Scientist: The target is late endosomal/lysosomal adaptor and MAPK and MTOR activator 5 from sand flies (Phlebotominae): MDSNLETFCREILETPNTEGCLLANGQGLCIEAKGKVASPESSGILVALSEQAAKLEPNSNPPTVVLDYKDLTCFIQKHDSHTTAVYRRKK

The starting binder is this nanobody: QLQLVESGGGLVQAGGSMRLSCAASGSISLYWMGWHRQAPGKQRELVAAIVDSSTNYDDSVKGRFTISRDNTKNTVYLQMNSLKVEDTAVYYCARTPPVLPEVVYWGQGTQVTVSS

Here is the predicted structure of the unmutated complex.
């Protein structure tokens, strides 16, 4: 078990106004989901969104995808072997 | 609290090589790890960054510097080749989570001096 992966979401949730954190592997499998709003069932869709967004500029580093809801913002970042989604309250 | 300790700096002749190390007291896996530098009278600037296998370099160092890491030792390296006098600076290691760049930890820095 890679304990570094398991502590990542815990550290992220310590950030102010952070309501959820999800970590997925490159196949869309949820490795860790913490916080009420971070549903493990979303991991496949979050990974797919980040993968499709990267195709818009394939020669650039993958973009950050931002889902802007009324009371929440979801930030999705793809990096080689993982995808991270962070949910922040707007106040 | 996470600690980042840089080592490997010092005096080197122009055209020479030097390898910097940054040892972290905690995990660097999944984080952006970066080397920044601050020359006298200038602002701190990013030199190189790495997350997973993806790397990014400032144009002034491309082809001369290589960032790498060993996640099992929680250590990041900067191999600096073909050093120039303008590379003289204090070099700082940083750990930044993805999507939350305001949450950054800095090392104390190591001096690199390139003499002509």
């Amino acid at each position: 078990m890679d304990s570094n992966l398991e502590t990542f979401c815990r550290e992220i949730l310590e950030t102010p106004n952070t309501e959820g954190c999800l970590l997925a592997n490159g196949q869309g499998l949820c490795i860790e989901a913490k916080g009420k709003v971070a549903s493990p069932e979303s991991s496949g869709i979050l990974v797919a969104l980040s993968e499709q967004a990267a195709k818009l500029e394939p020669n650039s580093n993958p973009p950050t995808v931002v889902l802007d809801y009324k009371d929440l913002t979801c930030f999705i970042q793809k990096h080689d072997s993982h995808t991270t989604a962070v949910y922040r309250r707007k106040k | 609290q996470l600690q980042l300790v840089e080592s490997g700096g010092g005096l080197v002749q122009a055209g020479g090589s030097m390898r910097l190390s940054c040892a972290a007291s905690g995990s660097i896996s999944l984080y952006w790890m970066g080397w920044h530098r601050q020359a006298p009278g200038k602002q701190r600037e990013l030199v190189a960054a790495i997350v997973d296998s993806s790397t990014n370099y400032d144009d002034s160092v491309k082809g001369r510097f290589t960032i790498s890491r060993d996640n099992t030792k929680n250590t990041v390296y900067l191999q600096m080749n073909s050093l120039k006098v303008e590379d003289t600076a204090v070099y700082y290691c940083a750990r930044t989570p993805p999507v939350l760049p305001e949450v950054v930890y800095w090392g104390q820095g190591t001096q690199v001096t390139v003499s002509s």

Where do they meet?

Colleague: The target offers a helix bearing Asn4, Leu5, Phe8, Glu11 and Ile12, strands carrying Phe75, Gln77, Val86 and Arg88, and loop residues including Thr15, His79 and Asp80. The binder's CDR1 lies against the helix, CDR2 meets the His79 loop, and CDR3 spans helix and strands. Numbering is sequential along each chain, not by an antibody scheme. All structures, and all judgments of whether a mutation changes binding, are computed rather than measured.

Scientist: What does Leu30Ser do in the binder's CDR1?

Colleague: Predicted binding is weaker than for the starting design. Leu30 nestles among the target's Leu5, Phe8, Leu23 and His82, whereas the serine variant cannot be placed reliably. A small polar side chain probably leaves this largely hydrophobic patch uncovered.

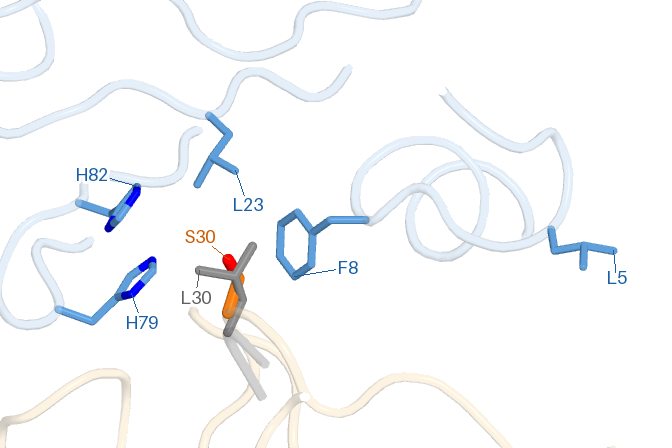
Leu30Ser, with the old side chain gray, the new one orange, and target Leu5, Phe8, Leu23 and His82 blue. These views use one predicted model apiece and draw its polar contacts as dashes; the text counts only contacts that most of the models share.

Scientist: And Ser29Ile, next door?

Colleague: The calculation favors it, so it becomes the incumbent, the best design so far and the basis for further variants. Both side chains rest against target Asn4, though isoleucine may cover it better. Binder Ser27 loses its hydrogen bond to that asparagine and binder Val51 leaves target His79, so the contacts do not clearly explain the gain.

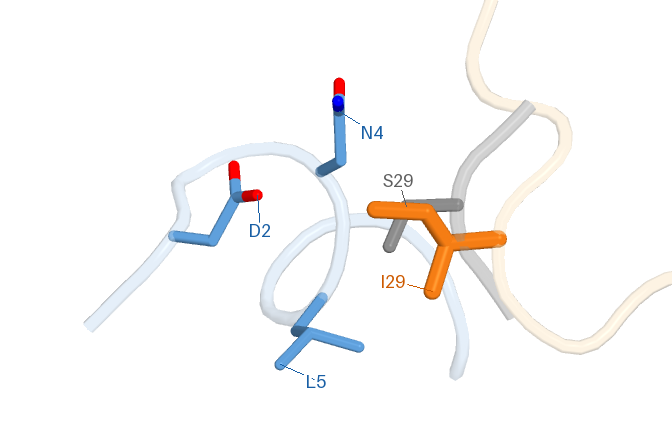
Ser29Ile beside target Asp2, Asn4 and Leu5.

Scientist: How does Asp52His fare in CDR2?

Colleague: It is expected to reduce affinity. Asp52 hydrogen-bonds to target His79 and the backbone of target Asp80, despite the latter's nearby negative charge. With histidine, no dependable binding arrangement emerges, perhaps because the bulkier ring cannot reproduce those bonds.

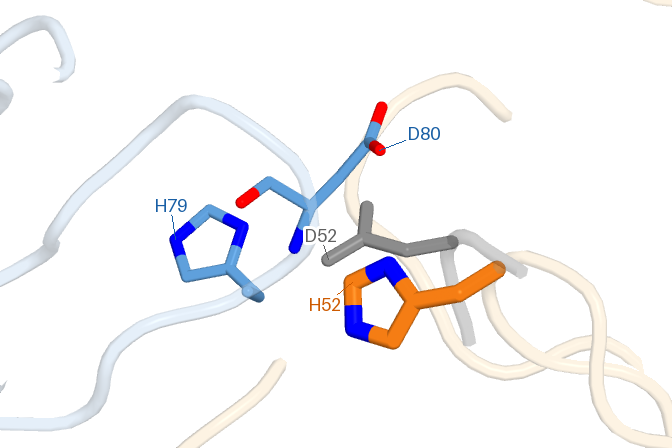
Asp52His with target His79 and Asp80.

Scientist: What about Tyr31Asn in CDR1?

Colleague: That is disfavored by the calculation. Tyr31 lies against target Phe8 and hydrogen-bonds to target Glu11, while the variant's placement is uncertain. Asparagine is plausibly too short and polar to cover the phenyl ring.

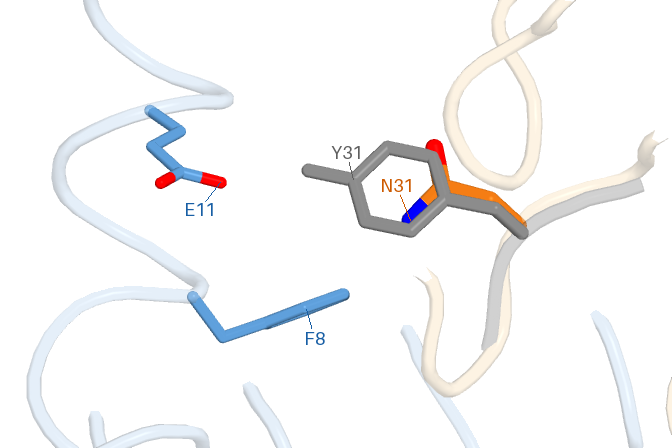
Tyr31Asn with target Phe8 and Glu11.

Scientist: Suppose the binder takes Asn56Asp/Val99Phe/Val103Thr together.

Colleague: Predicted binding is stronger, and all three join the incumbent. In CDR3, Val99 touches target Phe75 and Val86; the larger phenylalanine also reaches target Thr64 and Gln77. Binder position 103 contacts target Thr15 either way, and position 56 in CDR2 has no consistent partner before or after. Binder Leu30 meanwhile loses target Leu23 and His82. The ring's wider reach could account for the gain, but this variant alone cannot assign credit.

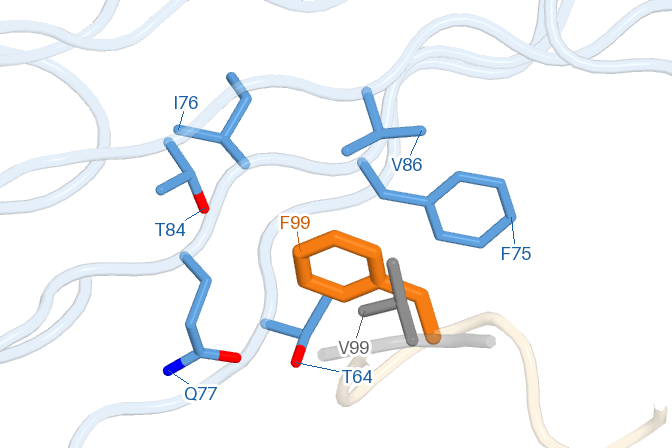
Val99Phe among target Thr64, Phe75, Gln77 and Val86.

Scientist: What happens with Leu30Ile?

Colleague: The calculation disfavors it. Either isomer contacts target Leu5, Phe8 and His79, but binder Ile29 now loses target Asn4. New contacts do not compensate, including a hydrogen bond from binder Asn74 to that same asparagine. Branching nearer the backbone may shift how CDR1 sits, though the contacts leave the cause open.

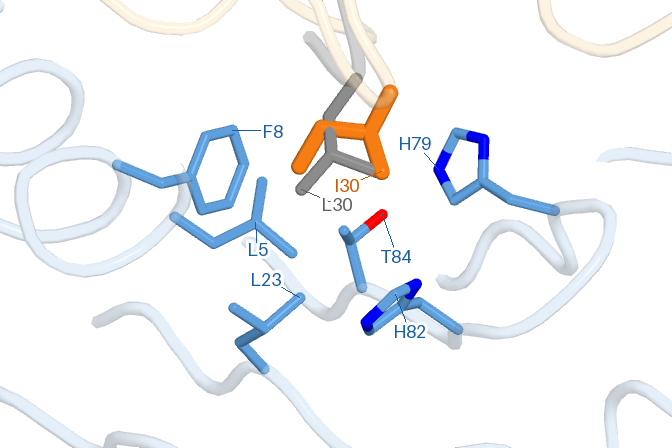
Leu30Ile among target Leu5, Phe8, His79 and their neighbors.

Scientist: And Asp52Asn in CDR2?

Colleague: Predicted binding is far weaker. The aspartate's hydrogen bonds with target His79 and Asp80 give way to a complex with no trustworthy geometry. Asparagine is almost the same size, so, taken with the histidine result, this suggests that the carboxylate itself matters, even beside another acid.

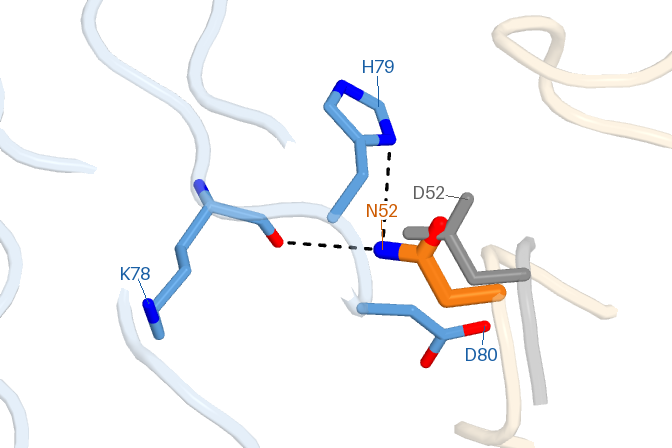
Asp52Asn near target Lys78, His79 and Asp80.

Scientist: How does Tyr31Met compare?

Colleague: Expected affinity is essentially unchanged, and the incumbent keeps tyrosine. Methionine gives up the hydrogen bond to target Glu11 but still lies against target Phe8, which binder Pro98 now touches too. Given the asparagine result, nonpolar bulk seems more important here than the hydroxyl.

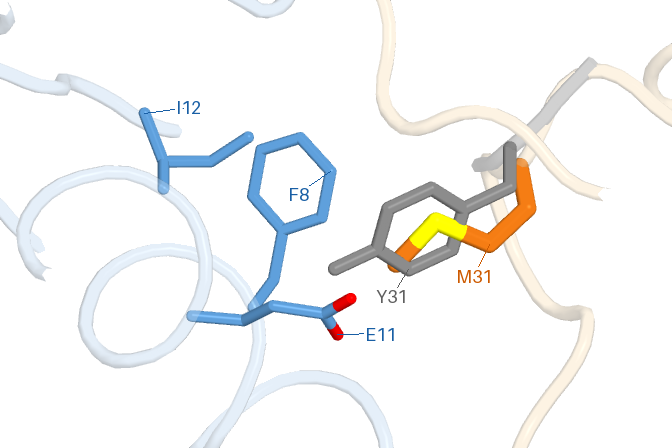
Tyr31Met beside target Phe8, Glu11 and Ile12.

Scientist: What if Phe99Val restores the original CDR3 residue?

Colleague: That is expected to reduce affinity, so phenylalanine stays. Valine retains target Phe75, Gln77 and Val86, and its backbone gains a hydrogen bond to that glutamine, but it loses target Thr64. Binder Asp52 and Ser54 also lose their respective hydrogen bonds to target His79 and Asn61. Because binder Asp56 and Thr103 remain, this isolates a contribution from phenylalanine, plausibly through fuller coverage of the strands.

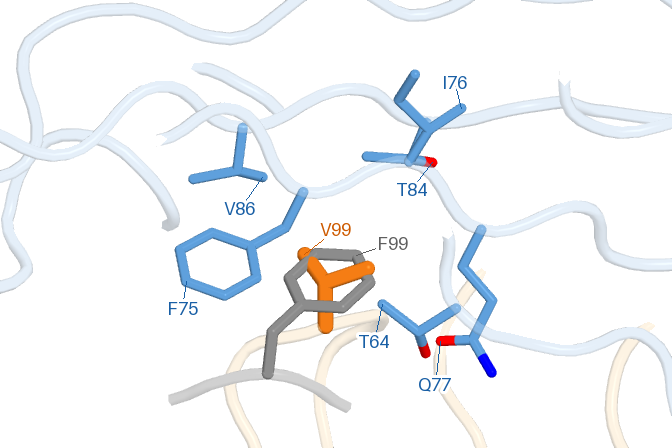
Phe99Val among target Thr64, Phe75, Gln77 and Val86.

Scientist: What does Glu102Tyr do in the same loop?

Colleague: It weakens predicted binding. Glu102 forms a salt bridge with target Arg88, whereas tyrosine only grazes target Thr15, which binder Thr103 no longer contacts. A neutral ring apparently cannot replace the charge pair.

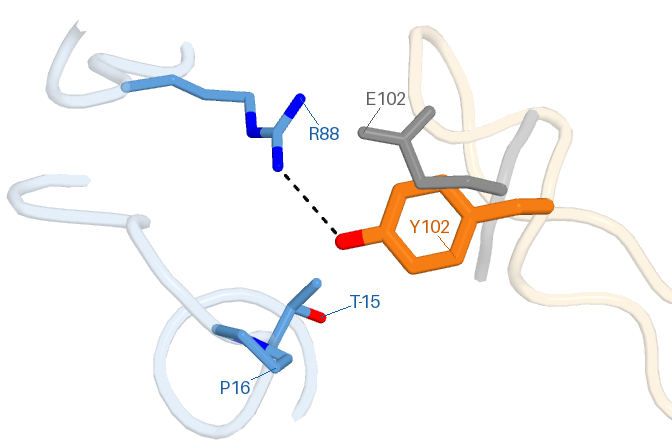
Glu102Tyr with target Thr15, Pro16 and Arg88.

Scientist: And Pro97Gln, also in CDR3?

Colleague: It is strongly favored by the calculation and becomes the incumbent. Proline rests on target Ile12, while glutamine merely brushes that residue and target Phe8. Binder Phe99 loses target Thr64 and Gln77, and binder Ser54 loses its bond to target Asn61. These contacts do not explain the gain. Removing proline's backbone constraint might let the loop settle more comfortably, but that is conjecture.

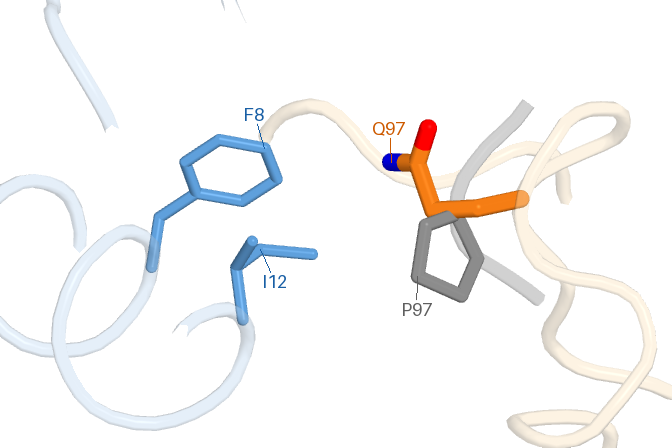
Pro97Gln beside target Phe8 and Ile12.

Scientist: How does Leu30Arg fare in CDR1?

Colleague: It is expected to reduce affinity sharply. Leucine sits against target Leu5, Phe8 and His79, and with arginine the binder finds no convincing position. Burying a long, charged side chain in that patch is probably costly.

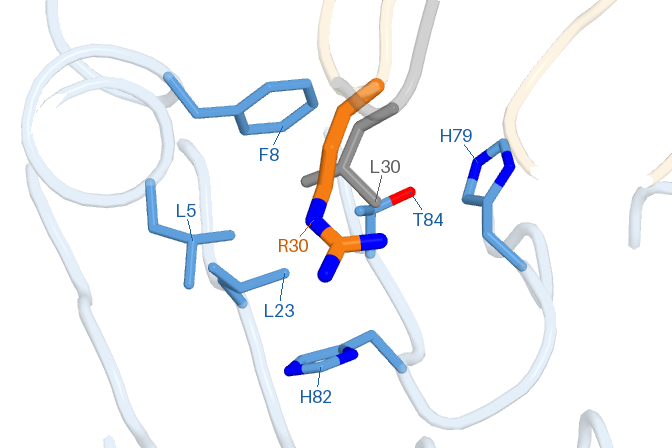
Leu30Arg among target Leu5, Phe8, His79 and nearby residues.

Scientist: What about Ser27Asn/Tyr31Asp/Arg95Tyr, spanning CDR1 and CDR3?

Colleague: The calculation strongly disfavors the combination. In the incumbent, Ser27 touches target Asn4, Tyr31 meets target Phe8 and Glu11, and Arg95 forms a salt bridge with that glutamate. The variant's contacts are too uncertain to describe. Removing a positive charge and adding a negative one near the glutamate could be responsible, but no single mutation can be blamed from this result.

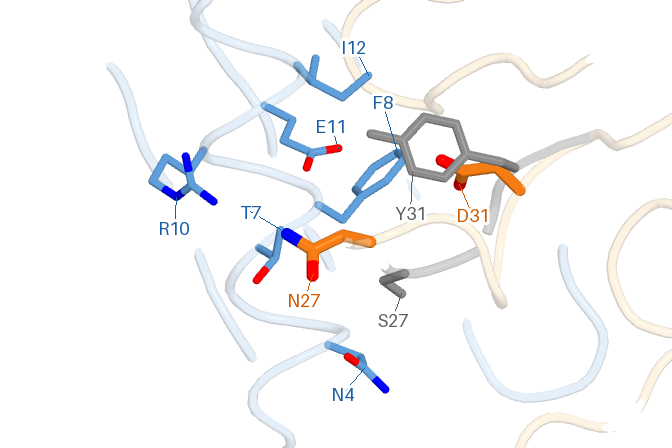
Ser27Asn and Tyr31Asp, with the variant laid onto the earlier design's pose, near target Asn4, Phe8 and Glu11.

Scientist: What is the outcome for Glu102Lys?

Colleague: Much weaker predicted binding. The binder's glutamate touches target Thr15 and pairs with target Arg88; lysine holds no lasting contact. Repulsion from the arginine would fit a charge reversal costing heavily, where neutral tyrosine costs less.

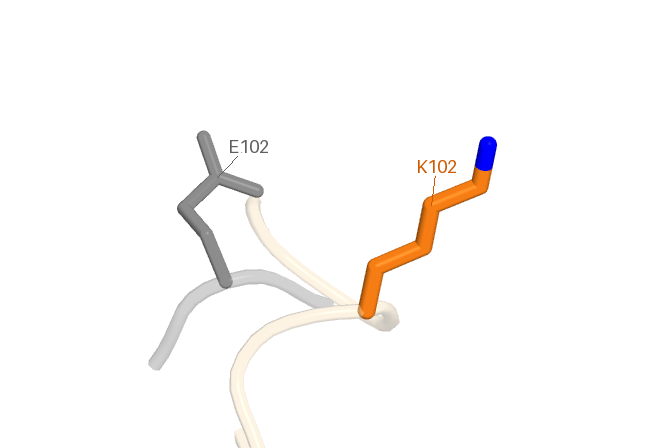
Glu102Lys, with the old binder laid onto the new pose and no target residue close enough to draw.

Scientist: And Ile29Gln in CDR1?

Colleague: The calculation has no clear preference, so isoleucine stays. Contact moves from target Asn4 to target Leu5. Since polar glutamine matches isoleucine, which outperforms serine, size may count more than hydrophobicity here.

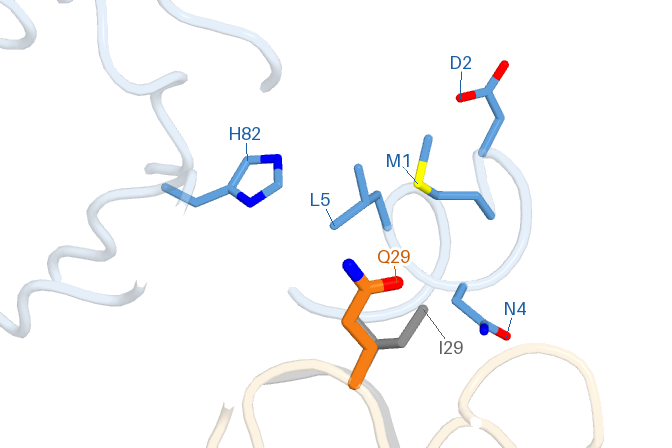
Ile29Gln near target Asp2, Asn4 and Leu5.

Scientist: What does Arg95Tyr do by itself?

Colleague: Predicted binding falls steeply. The salt bridge to target Glu11 disappears, and tyrosine finds no regular partner. Binder Ile29 gains target Leu5 and binder Ser54 bonds to target Asn61, without making up the loss. The charge pair appears important, and this mutation could suffice to explain the triple variant's result, though that does not clear the other two.

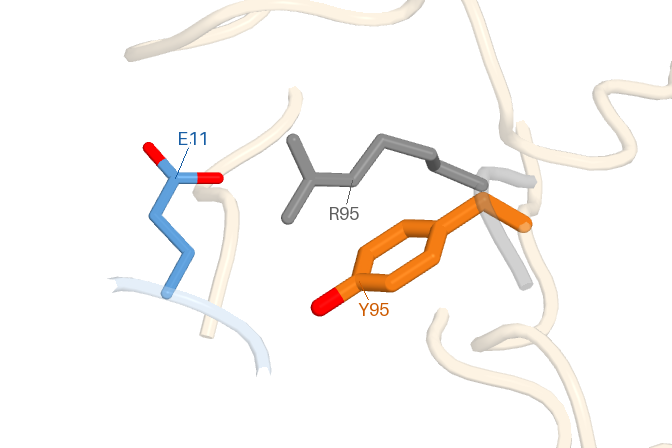
Arg95Tyr with target Glu11.

Scientist: How about Ser53Ala in CDR2?

Colleague: It is disfavored by the calculation. Serine hydrogen-bonds to target Asp80 through both backbone and side chain, and alanine keeps only the backbone bond. The hydroxyl's bond is probably worth more than the packing gained elsewhere.

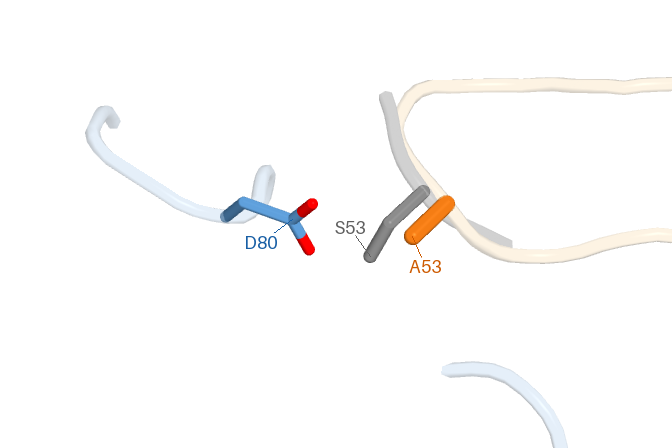
Ser53Ala beside target Asp80.

Scientist: And Leu100Arg in CDR3?

Colleague: A large drop in affinity is expected. Leucine lies against target Ile12 and Arg88, while the variant has no reliably modelled fit. Arginine would bring positive charge beside both a hydrophobic side chain and another arginine, a likely double penalty.

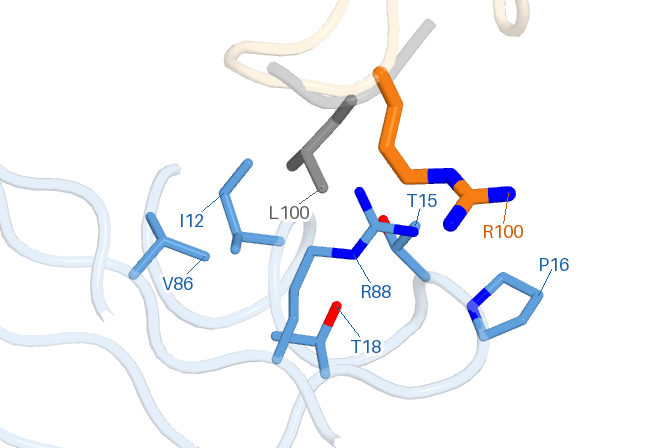
Leu100Arg among target Ile12, Thr15, Val86 and Arg88.

Scientist: Which design comes out best overall?

Colleague: The incumbent carrying Ser29Ile/Asn56Asp/Pro97Gln/Val99Phe/Val103Thr. Its predicted binding is far stronger than the starting design's, with moderate confidence in the modelled interface. Its sequence is: QLQLVESGGGLVQAGGSMRLSCAASGSIILYWMGWHRQAPGKQRELVAAIVDSSTDYDDSVKGRFTISRDNTKNTVYLQMNSLKVEDTAVYYCARTQPFLPETVYWGQGTQVTVSS

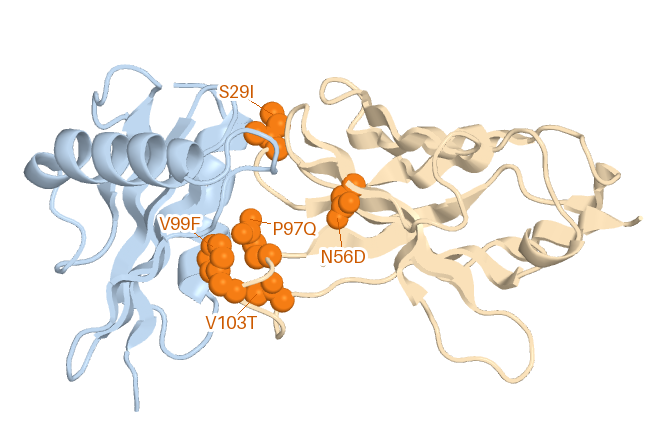
The whole final complex, with the target pale blue, the binder pale orange, and side chains that differ from the start as orange spheres.

Scientist: So what does this target want from a binder?

Colleague: The predictions favor hydrophobic packing flanked by matched polar partners. In CDR1, they prefer leucine at 30 against target Leu5 and Phe8, tyrosine or methionine at 31, and isoleucine or glutamine at 29. In CDR2, they favor Asp52 and Ser53 for hydrogen bonding to the target's His79 and Asp80.

In CDR3, they favor Arg95 opposite target Glu11, Glu102 opposite target Arg88, Phe99 over target Phe75 and Val86, and Leu100 against target Ile12. Glutamine is much preferred to proline at binder position 97, for unclear reasons, while binder Asp56 and Thr103 have no separately established benefit.

On the binder, the predictions argue against arginine at 30 or 100, serine or even isoleucine at 30, asparagine at 31, removing the carboxylate at 52 or the hydroxyl at 53, and breaking either salt bridge.